Interviewer: What is the target, and where is the site?

Designer: It is the small subunit of exodeoxyribonuclease 7, from the Terrabacteria group. An antibody Fv is modelled against its N-terminal loop and a neighbouring helical surface rich in charged residues. The structures and binding effects are all computed, and only experiments could confirm them.

Interviewer: Here are the sequences, with each chain numbered sequentially rather than by an antibody scheme.

Target: MEKMSFEQAVARIEEIVRALEKGDAPLDTALSLFEEGTGLIKTCGKMLDEAEQKVVRLRKGADGEPEELPFDAEDAPC

Starting design: VH: QVQLVESGGVVVQPGGSLRLSCAASGFTIGEYSMHWVRQAPGKGLEWVSLITGYTGTAHYSDSVKGRFTISRDNSKNSLYLQMNSLRTEDTALYYCAKSRSKFTQEGGLDAWGQGTLVTVSS VL: QSVLTQPPSASGTPGQRVTISCSGSSADSDRDNINWYQHLPGTAPKLLIYSNNKRPSGVPDRFSGSKSGTSASLAISGLQSEDEADYYCAADDVVTGEVFGGGTKLTVL

Structure prediction before any mutation:
């Protein structure tokens, strides 16, 4: 299964926020949307933390050339 | 080729239970919002339920809330509808459908199955 | 909750242009994108128009959609006998799914 990208997760969060701001969803629907949205926000936060660590931790190769550390595919995107 | 094949529709008595299945091929079911839509005899299309792509959040129409449960099994690439406490007004042809958009709810349902007939009568 | 109202029937003769209306009942229906489905009983419904005015691949350009305010319209130009079908508008619920109109039975005379 192809993973959802950060940008796609943000687009879904925006859809959820618009629905919640409208204010006419039944309570059970609103709770389900809020739970989904908060889960997506946490997932996106993890993606940003991992991206930040990659940028800071550029590692020089054996000849002084920069090397990128292996990317953890299970945690990206979102 | 994208294909959806529903099964499990039979005649049941009021108060009974039934599980519908929808086998998907040509796409990965967990990446899309999947829907059940029904049509009662002589009536129009009525949206029943969806399960969101990726996050797997379920939503239901008011007419079935509390009685029906939508689920998916990504390993079998299949969608299900568990129907409990069936009523005569649940008699309909039940369609499985796939959202056009992979990641959001926009753009309607671009693939549908042939439907499976559920008849609730004494 | 939005209610989508369609005329129960429409008719035309081959070669003519027919329009089918779809009216929303709420003030915020400006935000809802409208999709259109063609349904021949005994077959699967077919997505005809999405996002108000866009055609999926394989749908002829004689089908067109438009939306203005709370009202949407499906236009069929150059009407053909195979266009005899039921037509449904549906509003995208951006978060929770679709709301269907009552359907319009199109008869080609």
């Amino acid at each position: 299964m192809e993973k959802m990208s950060f940008e796609q997760a943000v687009a879904r969060i925006e859809e959820i926020v618009r629905a919640l701001e409208k204010g006419d969803a039944p309570l059970d629907t609103a709770l389900s949307l809020f739970e989904e949205g908060t889960g997506l926000i946490k997932t996106c936060g993890k993606m940003l933390d991992e991206a930040e660590q990659k940028v800071v931790r550029l590692r020089k190769g054996a000849d002084g050339e920069p090397e990128e550390l292996p990317f953890d595919a299970e945690d990206a995107p979102c | 080729q994208v294909q959806l094949v529903e099964s499990g529709g039979v005649v049941v008595q009021p108060g009974g239970s039934l599980r519908l299945s929808c086998a998907a091929s040509g796409f990965t079911i967990g990446e899309y919002s999947m829907h059940w839509v029904r049509q009662a005899p002589g009536k129009g299309l009525e949206w029943v339920s969806l399960i969101t792509g990726y996050t797997g959040t379920a939503h239901y129409s008011d007419s079935v809330k509390g009685r029906f449960t939508i689920s998916r099994d990504n390993s079998k690439n299949s969608l299900y509808l568990q129907m409990n406490s069936l009523r005569t007004e649940d008699t309909a042809l039940y369609y499985c459908a796939k959202s056009r958009s992979k990641f959001t709810q926009e753009g309607g349902l671009d693939a549908w199955g042939q439907g499976t007939l559920v008849t609730v009568s004494s | 909750q939005s209610v989508l109202t369609q005329p129960p029937s429409a008719s035309g003769t081959p070669g003519q242009r027919v329009t089918i209306s779809c009216s929303g009942s709420s003030a915020d229906s400006d935000r809802d994108n409208i999709n259109w489905y063609q349904h021949l009983p005994g077959t699967a419904p077919k997505l005809l128009i999405y996002s108000n005015n866009k055609r999926p691949s394989g749908v002829p350009d004689r089908f067109s959609g438009s939306k203005s305010g709370t009202s949407a319209s499906l236009a069929i130009s150059g009407l053909q006998s195979e266009d005899e079908a039921d037509y449904y508008c549906a509003a995208d619920d951006v978060v929770t799914g679709e709301v269907f109109g009552g359907g319009t039975k199109l008869t080609v005379l």

What does heavy-chain Q105V do?

Designer: Gln105, in CDR-H3, only grazes target Arg12 and Glu15. Valine is expected to enhance affinity greatly, and this mutant becomes the current lead. Heavy-chain Val105 and Glu106 both gain backbone hydrogen bonds to target Glu15, while heavy-chain Phe103 reaches target Ala9. The beta-branched valine may restrict the loop to a shape that presents its backbone well.

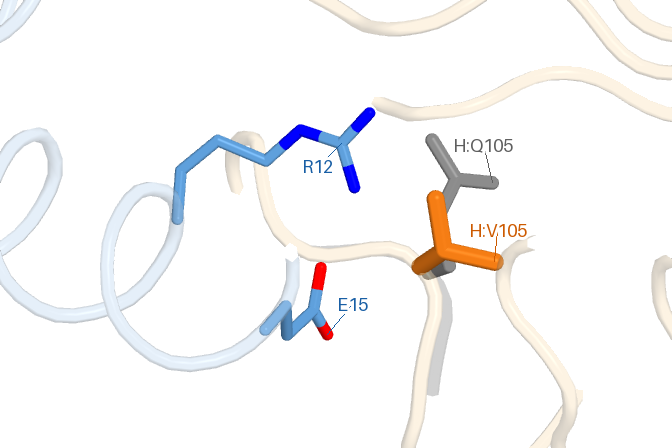
Heavy-chain Q105V near target Arg12 and Glu15, with the old side chain gray, the new one orange and target residues blue. These views use one predicted model apiece and draw its polar contacts as dashes; the discussion ignores those that don't recur across predictions.

Interviewer: And next door, heavy-chain E106H?

Designer: Glu106 forms a salt bridge with target Arg18, though it also lies against the like-charged target Glu15. Predicted binding is reduced relative to the current lead. Histidine keeps the backbone bond and packing with Glu15, so the missing salt bridge is the likely cost.

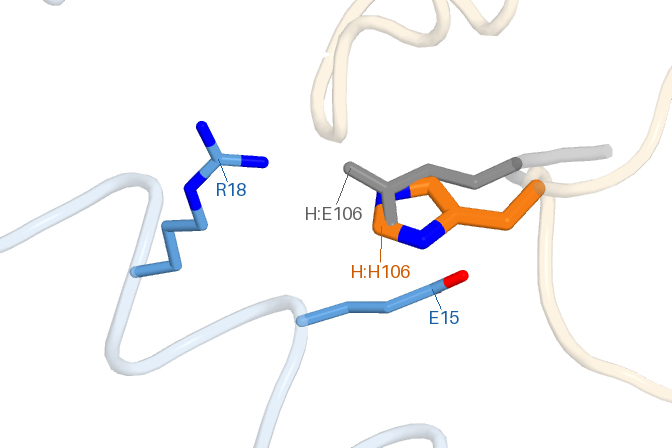
Heavy-chain E106H with target Glu15 and Arg18.

Interviewer: What about reversing that charge with heavy-chain E106K?

Designer: This replaces the same glutamate beside target Glu15 and Arg18, and is predicted to be damaging. Lysine pairs with Glu15 but gives up the backbone bond and the Arg18 bridge. Heavy-chain Thr55 and Thr57 also lose their hydrogen bonds to target Glu36, while heavy-chain His59 gains one. The new pairing apparently cannot repay those losses.

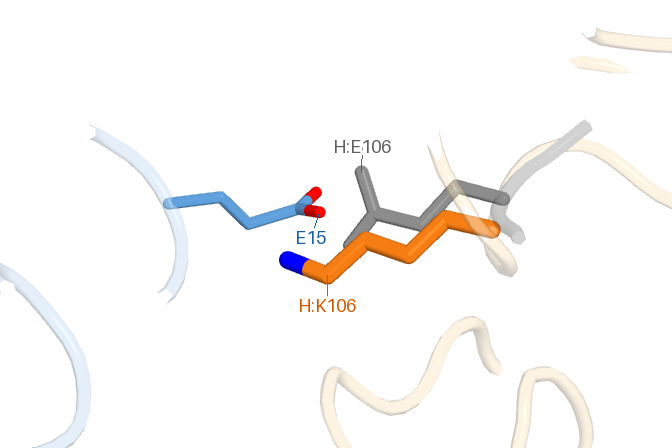
Heavy-chain E106K near target Glu15, with the old binder laid onto the new pose.

Interviewer: How does the same reversal fare in CDR-H1, as heavy-chain E31K?

Designer: Glu31 rests on target Met1 and hydrogen-bonds to the backbone of target Glu2, close to that residue's negative charge. Lysine is expected to reduce affinity sharply. It touches both residues and forms a salt bridge with Glu2, but the backbone bond disappears. That bond may matter more than matching charges.

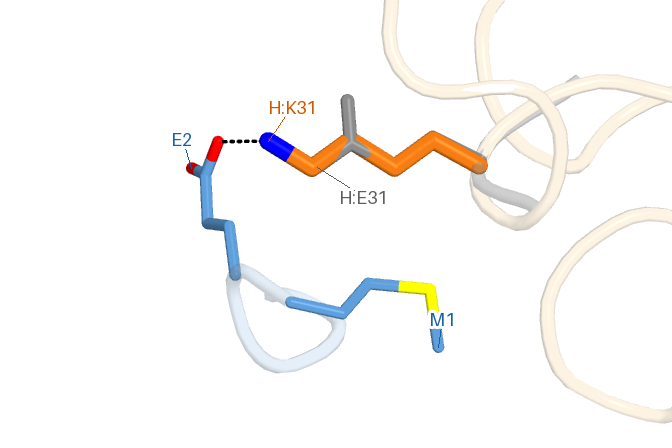
Heavy-chain E31K with target Met1 and Glu2.

Interviewer: What happens with light-chain D93W?

Designer: In the current lead, this CDR-L3 aspartate makes a salt bridge with target Lys22. The substitution is predicted to be very damaging. Tryptophan lies against target Asp24 instead, and a bulky ring beside an acid is probably a poor exchange for a charge pair.

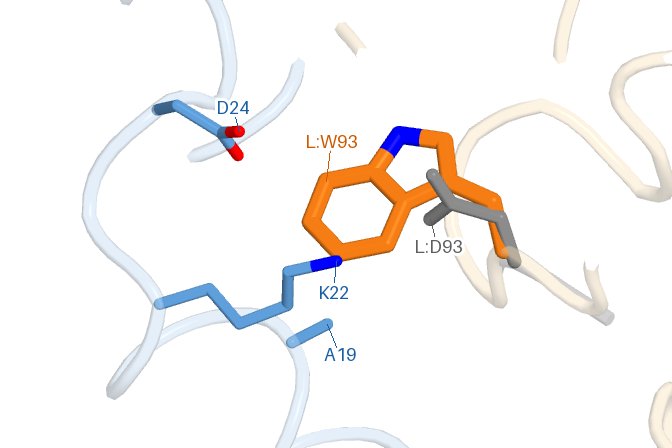
Light-chain D93W with target Ala19, Lys22 and Asp24.

Interviewer: And heavy-chain K102N?

Designer: Lys102, in CDR-H3, pairs with target Glu2 and leans on target Gln8. Predicted binding is greatly reduced. Asparagine hydrogen-bonds to Gln8, but it is short and neutral, and the loss of the Glu2 salt bridge likely dominates.

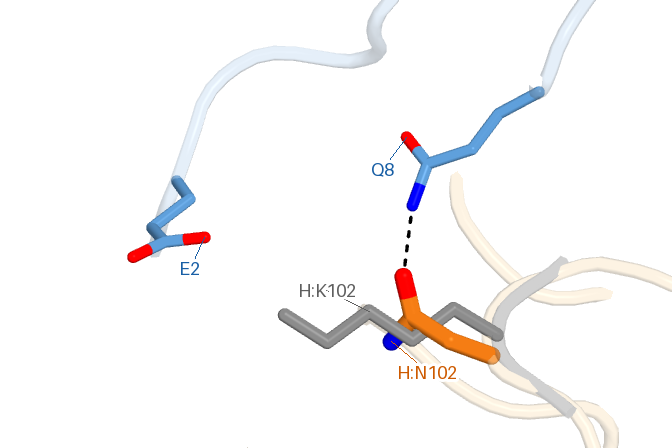
Heavy-chain K102N with target Glu2 and Gln8.

Interviewer: What does heavy-chain E106G show?

Designer: It removes the side chain that sits against target Glu15 and bridges to target Arg18. This is expected to reduce affinity. Glycine retains only the backbone bond to Glu15. Histidine, lysine and glycine all remove the repulsion and all lose the Arg18 bridge, which suggests the bridge is worth more than the repulsion costs.

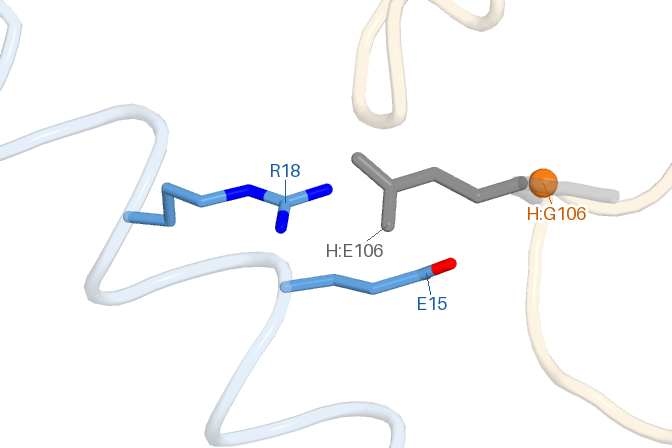
Heavy-chain E106G with target Glu15 and Arg18.

Interviewer: In CDR-H2, what about heavy-chain Y54K?

Designer: Tyr54 spreads across target Met1, Lys3 and Met4, and hydrogen-bonds to the backbone of target Glu2. With lysine, predicted binding is reduced. Of those contacts, only Met4 survives. Heavy-chain Thr104 picks up target Arg12, but heavy-chain Phe103 loses target Ala9, Arg12 and Leu40, so the tyrosine ring may also help seat CDR-H3.

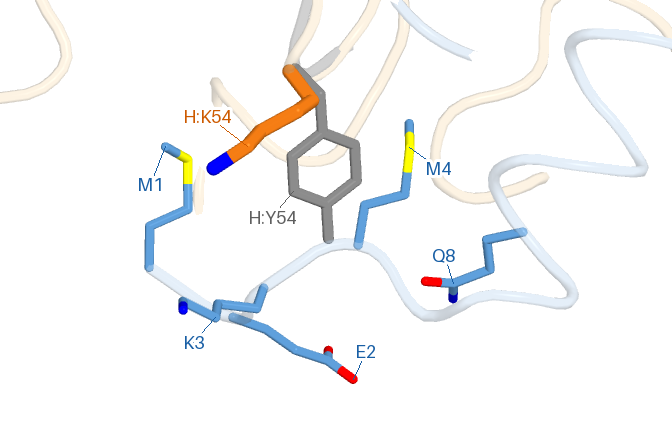
Heavy-chain Y54K with target Met1 through Met4 and Gln8.

Interviewer: How does heavy-chain T104S compare with the current lead?

Designer: Thr104, in CDR-H3, nestles against target Ala11 and Glu15. Serine is predicted to be severely damaging. This mutant cannot be placed reliably on the target, so its contacts are unknown. Threonine's extra methyl group might fill space against the helix or steady the loop.

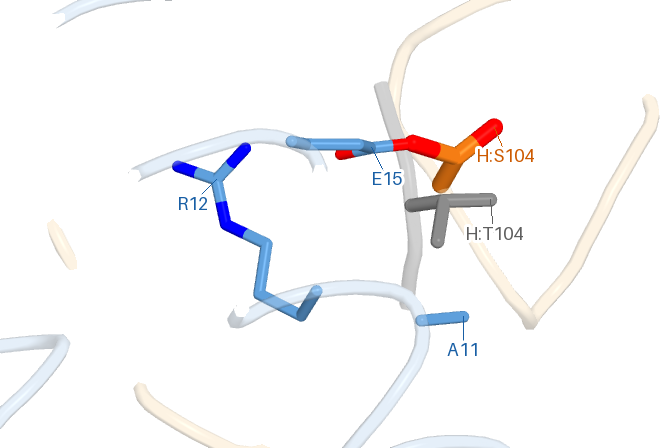
Heavy-chain T104S with target Ala11, Arg12 and Glu15.

Interviewer: And heavy-chain Y54Q?

Designer: Again the tyrosine covering the target's N-terminal loop is replaced, and the substitution is expected to reduce affinity. Glutamine hydrogen-bonds to the backbone of target Met4 but loses the original contacts, and heavy-chain Phe103 and Thr104 change partners as they do with lysine. A different hydrogen bond seems unable to stand in for the broad ring.

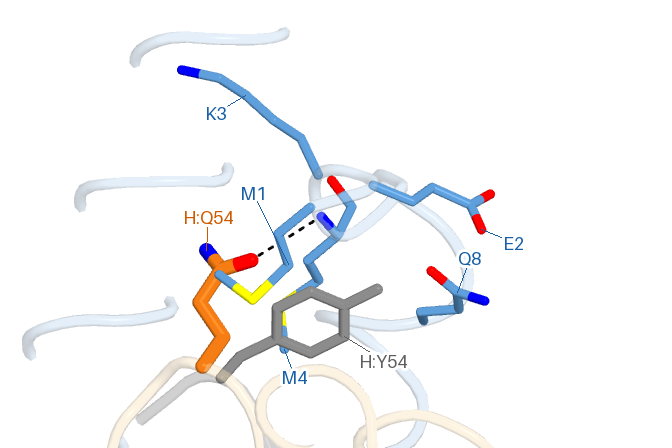
Heavy-chain Y54Q with target Met1 through Met4 and Gln8.

Interviewer: What comes of heavy-chain E31D?

Designer: This shortens the acid that touches target Met1 and bonds to the backbone of target Glu2. Predicted binding is reduced. Aspartate keeps that bond, perhaps why it costs less than lysine, but lies against the like-charged Glu2 instead of Met1. Among other shifts, heavy-chain Tyr54 loses target Lys3, and heavy-chain Phe103 loses target Ala9 and Arg12. Glutamate's reach appears to matter.

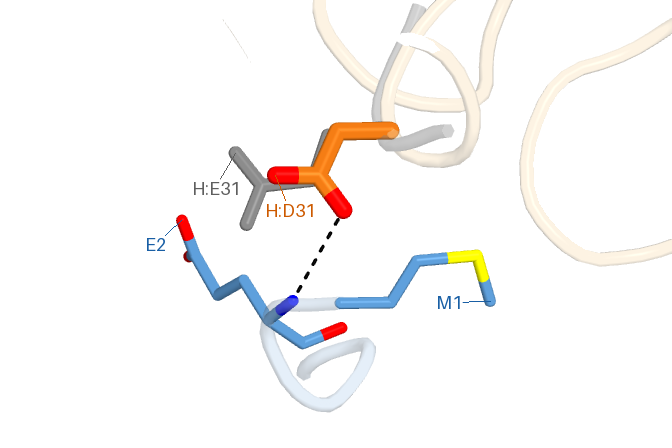
Heavy-chain E31D with target Met1 and Glu2.

Interviewer: What about heavy-chain V105E?

Designer: Val105 meets target Glu15 through a backbone hydrogen bond. Glutamate is predicted to be damaging. It keeps that bond, but neighbouring heavy-chain Glu106 loses its own. Since glutamine also trails valine, a long polar side chain may shape this loop less well, and another acid near Glu15 could add repulsion.

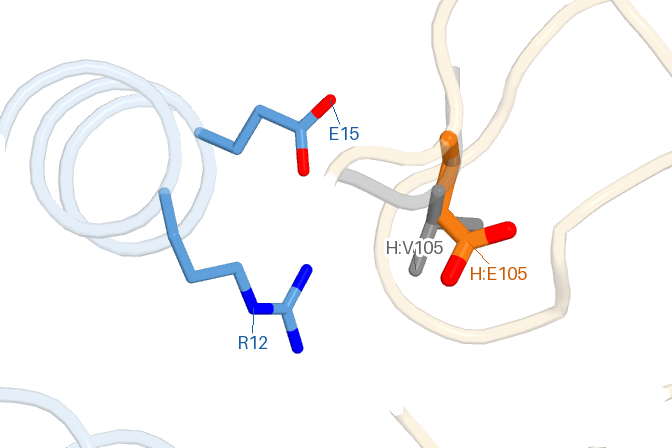
Heavy-chain V105E with target Arg12 and Glu15.

Interviewer: How does heavy-chain Y54V fare?

Designer: Valine takes the place of the ring that spans target Met1 to Met4, and predicted binding is reduced by a wide margin. No dependable arrangement of the complex emerges. Valine is plausibly too short to cover the loop, and it lacks a hydrogen-bonding side chain.

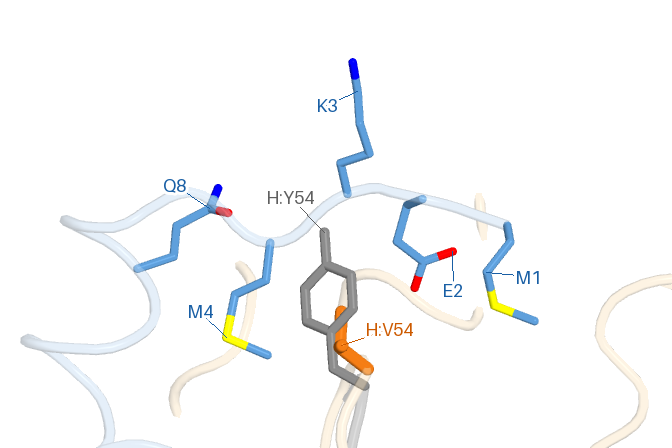
Heavy-chain Y54V with target Met1 through Met4 and Gln8.

Interviewer: And heavy-chain T55I?

Designer: Thr55, in CDR-H2, hydrogen-bonds to target Glu36 and sits against both it and target Leu40. Isoleucine is expected to reduce affinity greatly. The modelled complex is too uncertain to read contacts from, but swapping a hydroxyl for hydrocarbon would presumably deprive Glu36 of a partner and could crowd it.

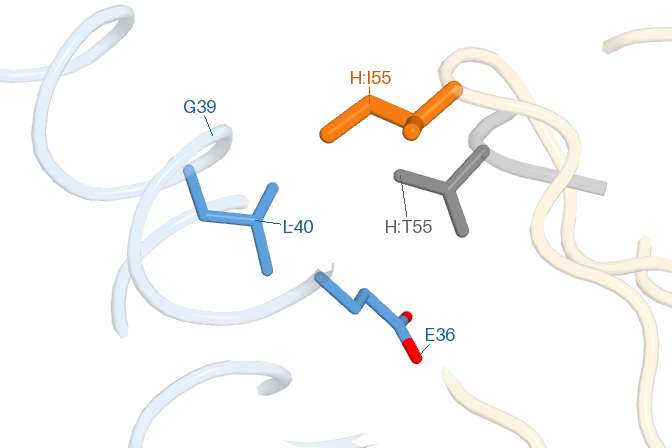
Heavy-chain T55I with target Glu36, Gly39 and Leu40.

Interviewer: What does heavy-chain A58I do?

Designer: Ala58, also in CDR-H2, has no consistent contact with the target. The substitution is predicted to be advantageous, and this mutant becomes the current lead. Isoleucine makes no lasting contact either, although heavy-chain Thr104 now touches target Arg12. That contact also appears in less favorable mutants, so the contacts do not explain the gain. An indirect effect on loop shape is possible.

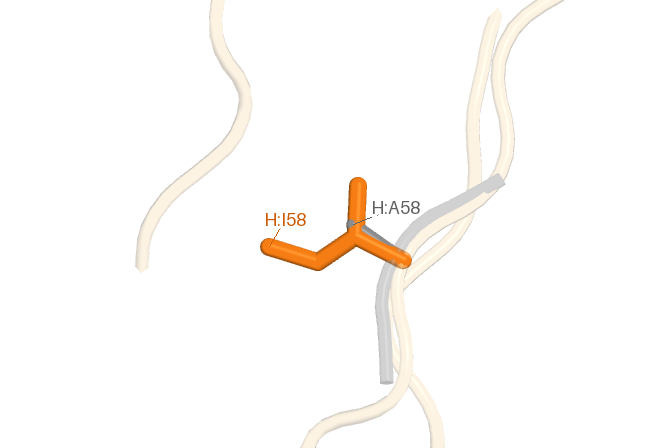
Heavy-chain A58I, with no target residue near enough to be drawn.

Interviewer: Which design ranks highest overall?

Designer: Heavy-chain A58I/Q105V. Its predicted binding is greatly improved over the start, with moderate confidence in the modelled interface.

Final design: VH: QVQLVESGGVVVQPGGSLRLSCAASGFTIGEYSMHWVRQAPGKGLEWVSLITGYTGTIHYSDSVKGRFTISRDNSKNSLYLQMNSLRTEDTALYYCAKSRSKFTVEGGLDAWGQGTLVTVSS VL: QSVLTQPPSASGTPGQRVTISCSGSSADSDRDNINWYQHLPGTAPKLLIYSNNKRPSGVPDRFSGSKSGTSASLAISGLQSEDEADYYCAADDVVTGEVFGGGTKLTVL

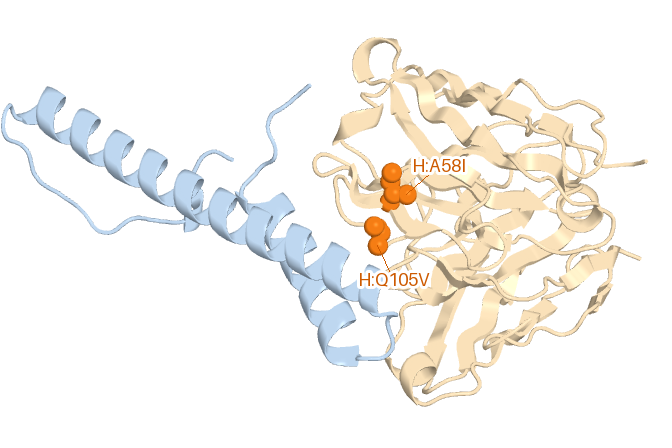
The whole final complex, with the target pale blue, the binder pale orange and the heavy-chain A58I/Q105V side chains as orange spheres.

Interviewer: So what does this target want from a binder?

Designer: At the target's N-terminal loop, the predictions favor a broad aromatic at heavy-chain Tyr54, a long hydrogen-bonding acid at heavy-chain Glu31, and a positive charge at heavy-chain Lys102 for target Glu2.

Along the helices, they favor close packing by heavy-chain Phe103 and Thr104, and a small hydroxyl-bearing residue at heavy-chain Thr55 for target Glu36. Acids are preferred at heavy-chain Glu106 and light-chain Asp93, near target Arg18 and Lys22. Beta-branched hydrophobic residues suit heavy-chain positions 105 and 58, possibly by supporting the loops.

The predictions argue against trimming side chains that already fit, replacing polar partners with hydrophobic bulk, and reversing a charge merely because a like charge is nearby. Here, the hydrogen bond or salt bridge an acid already makes appears to be worth more than the new pairing.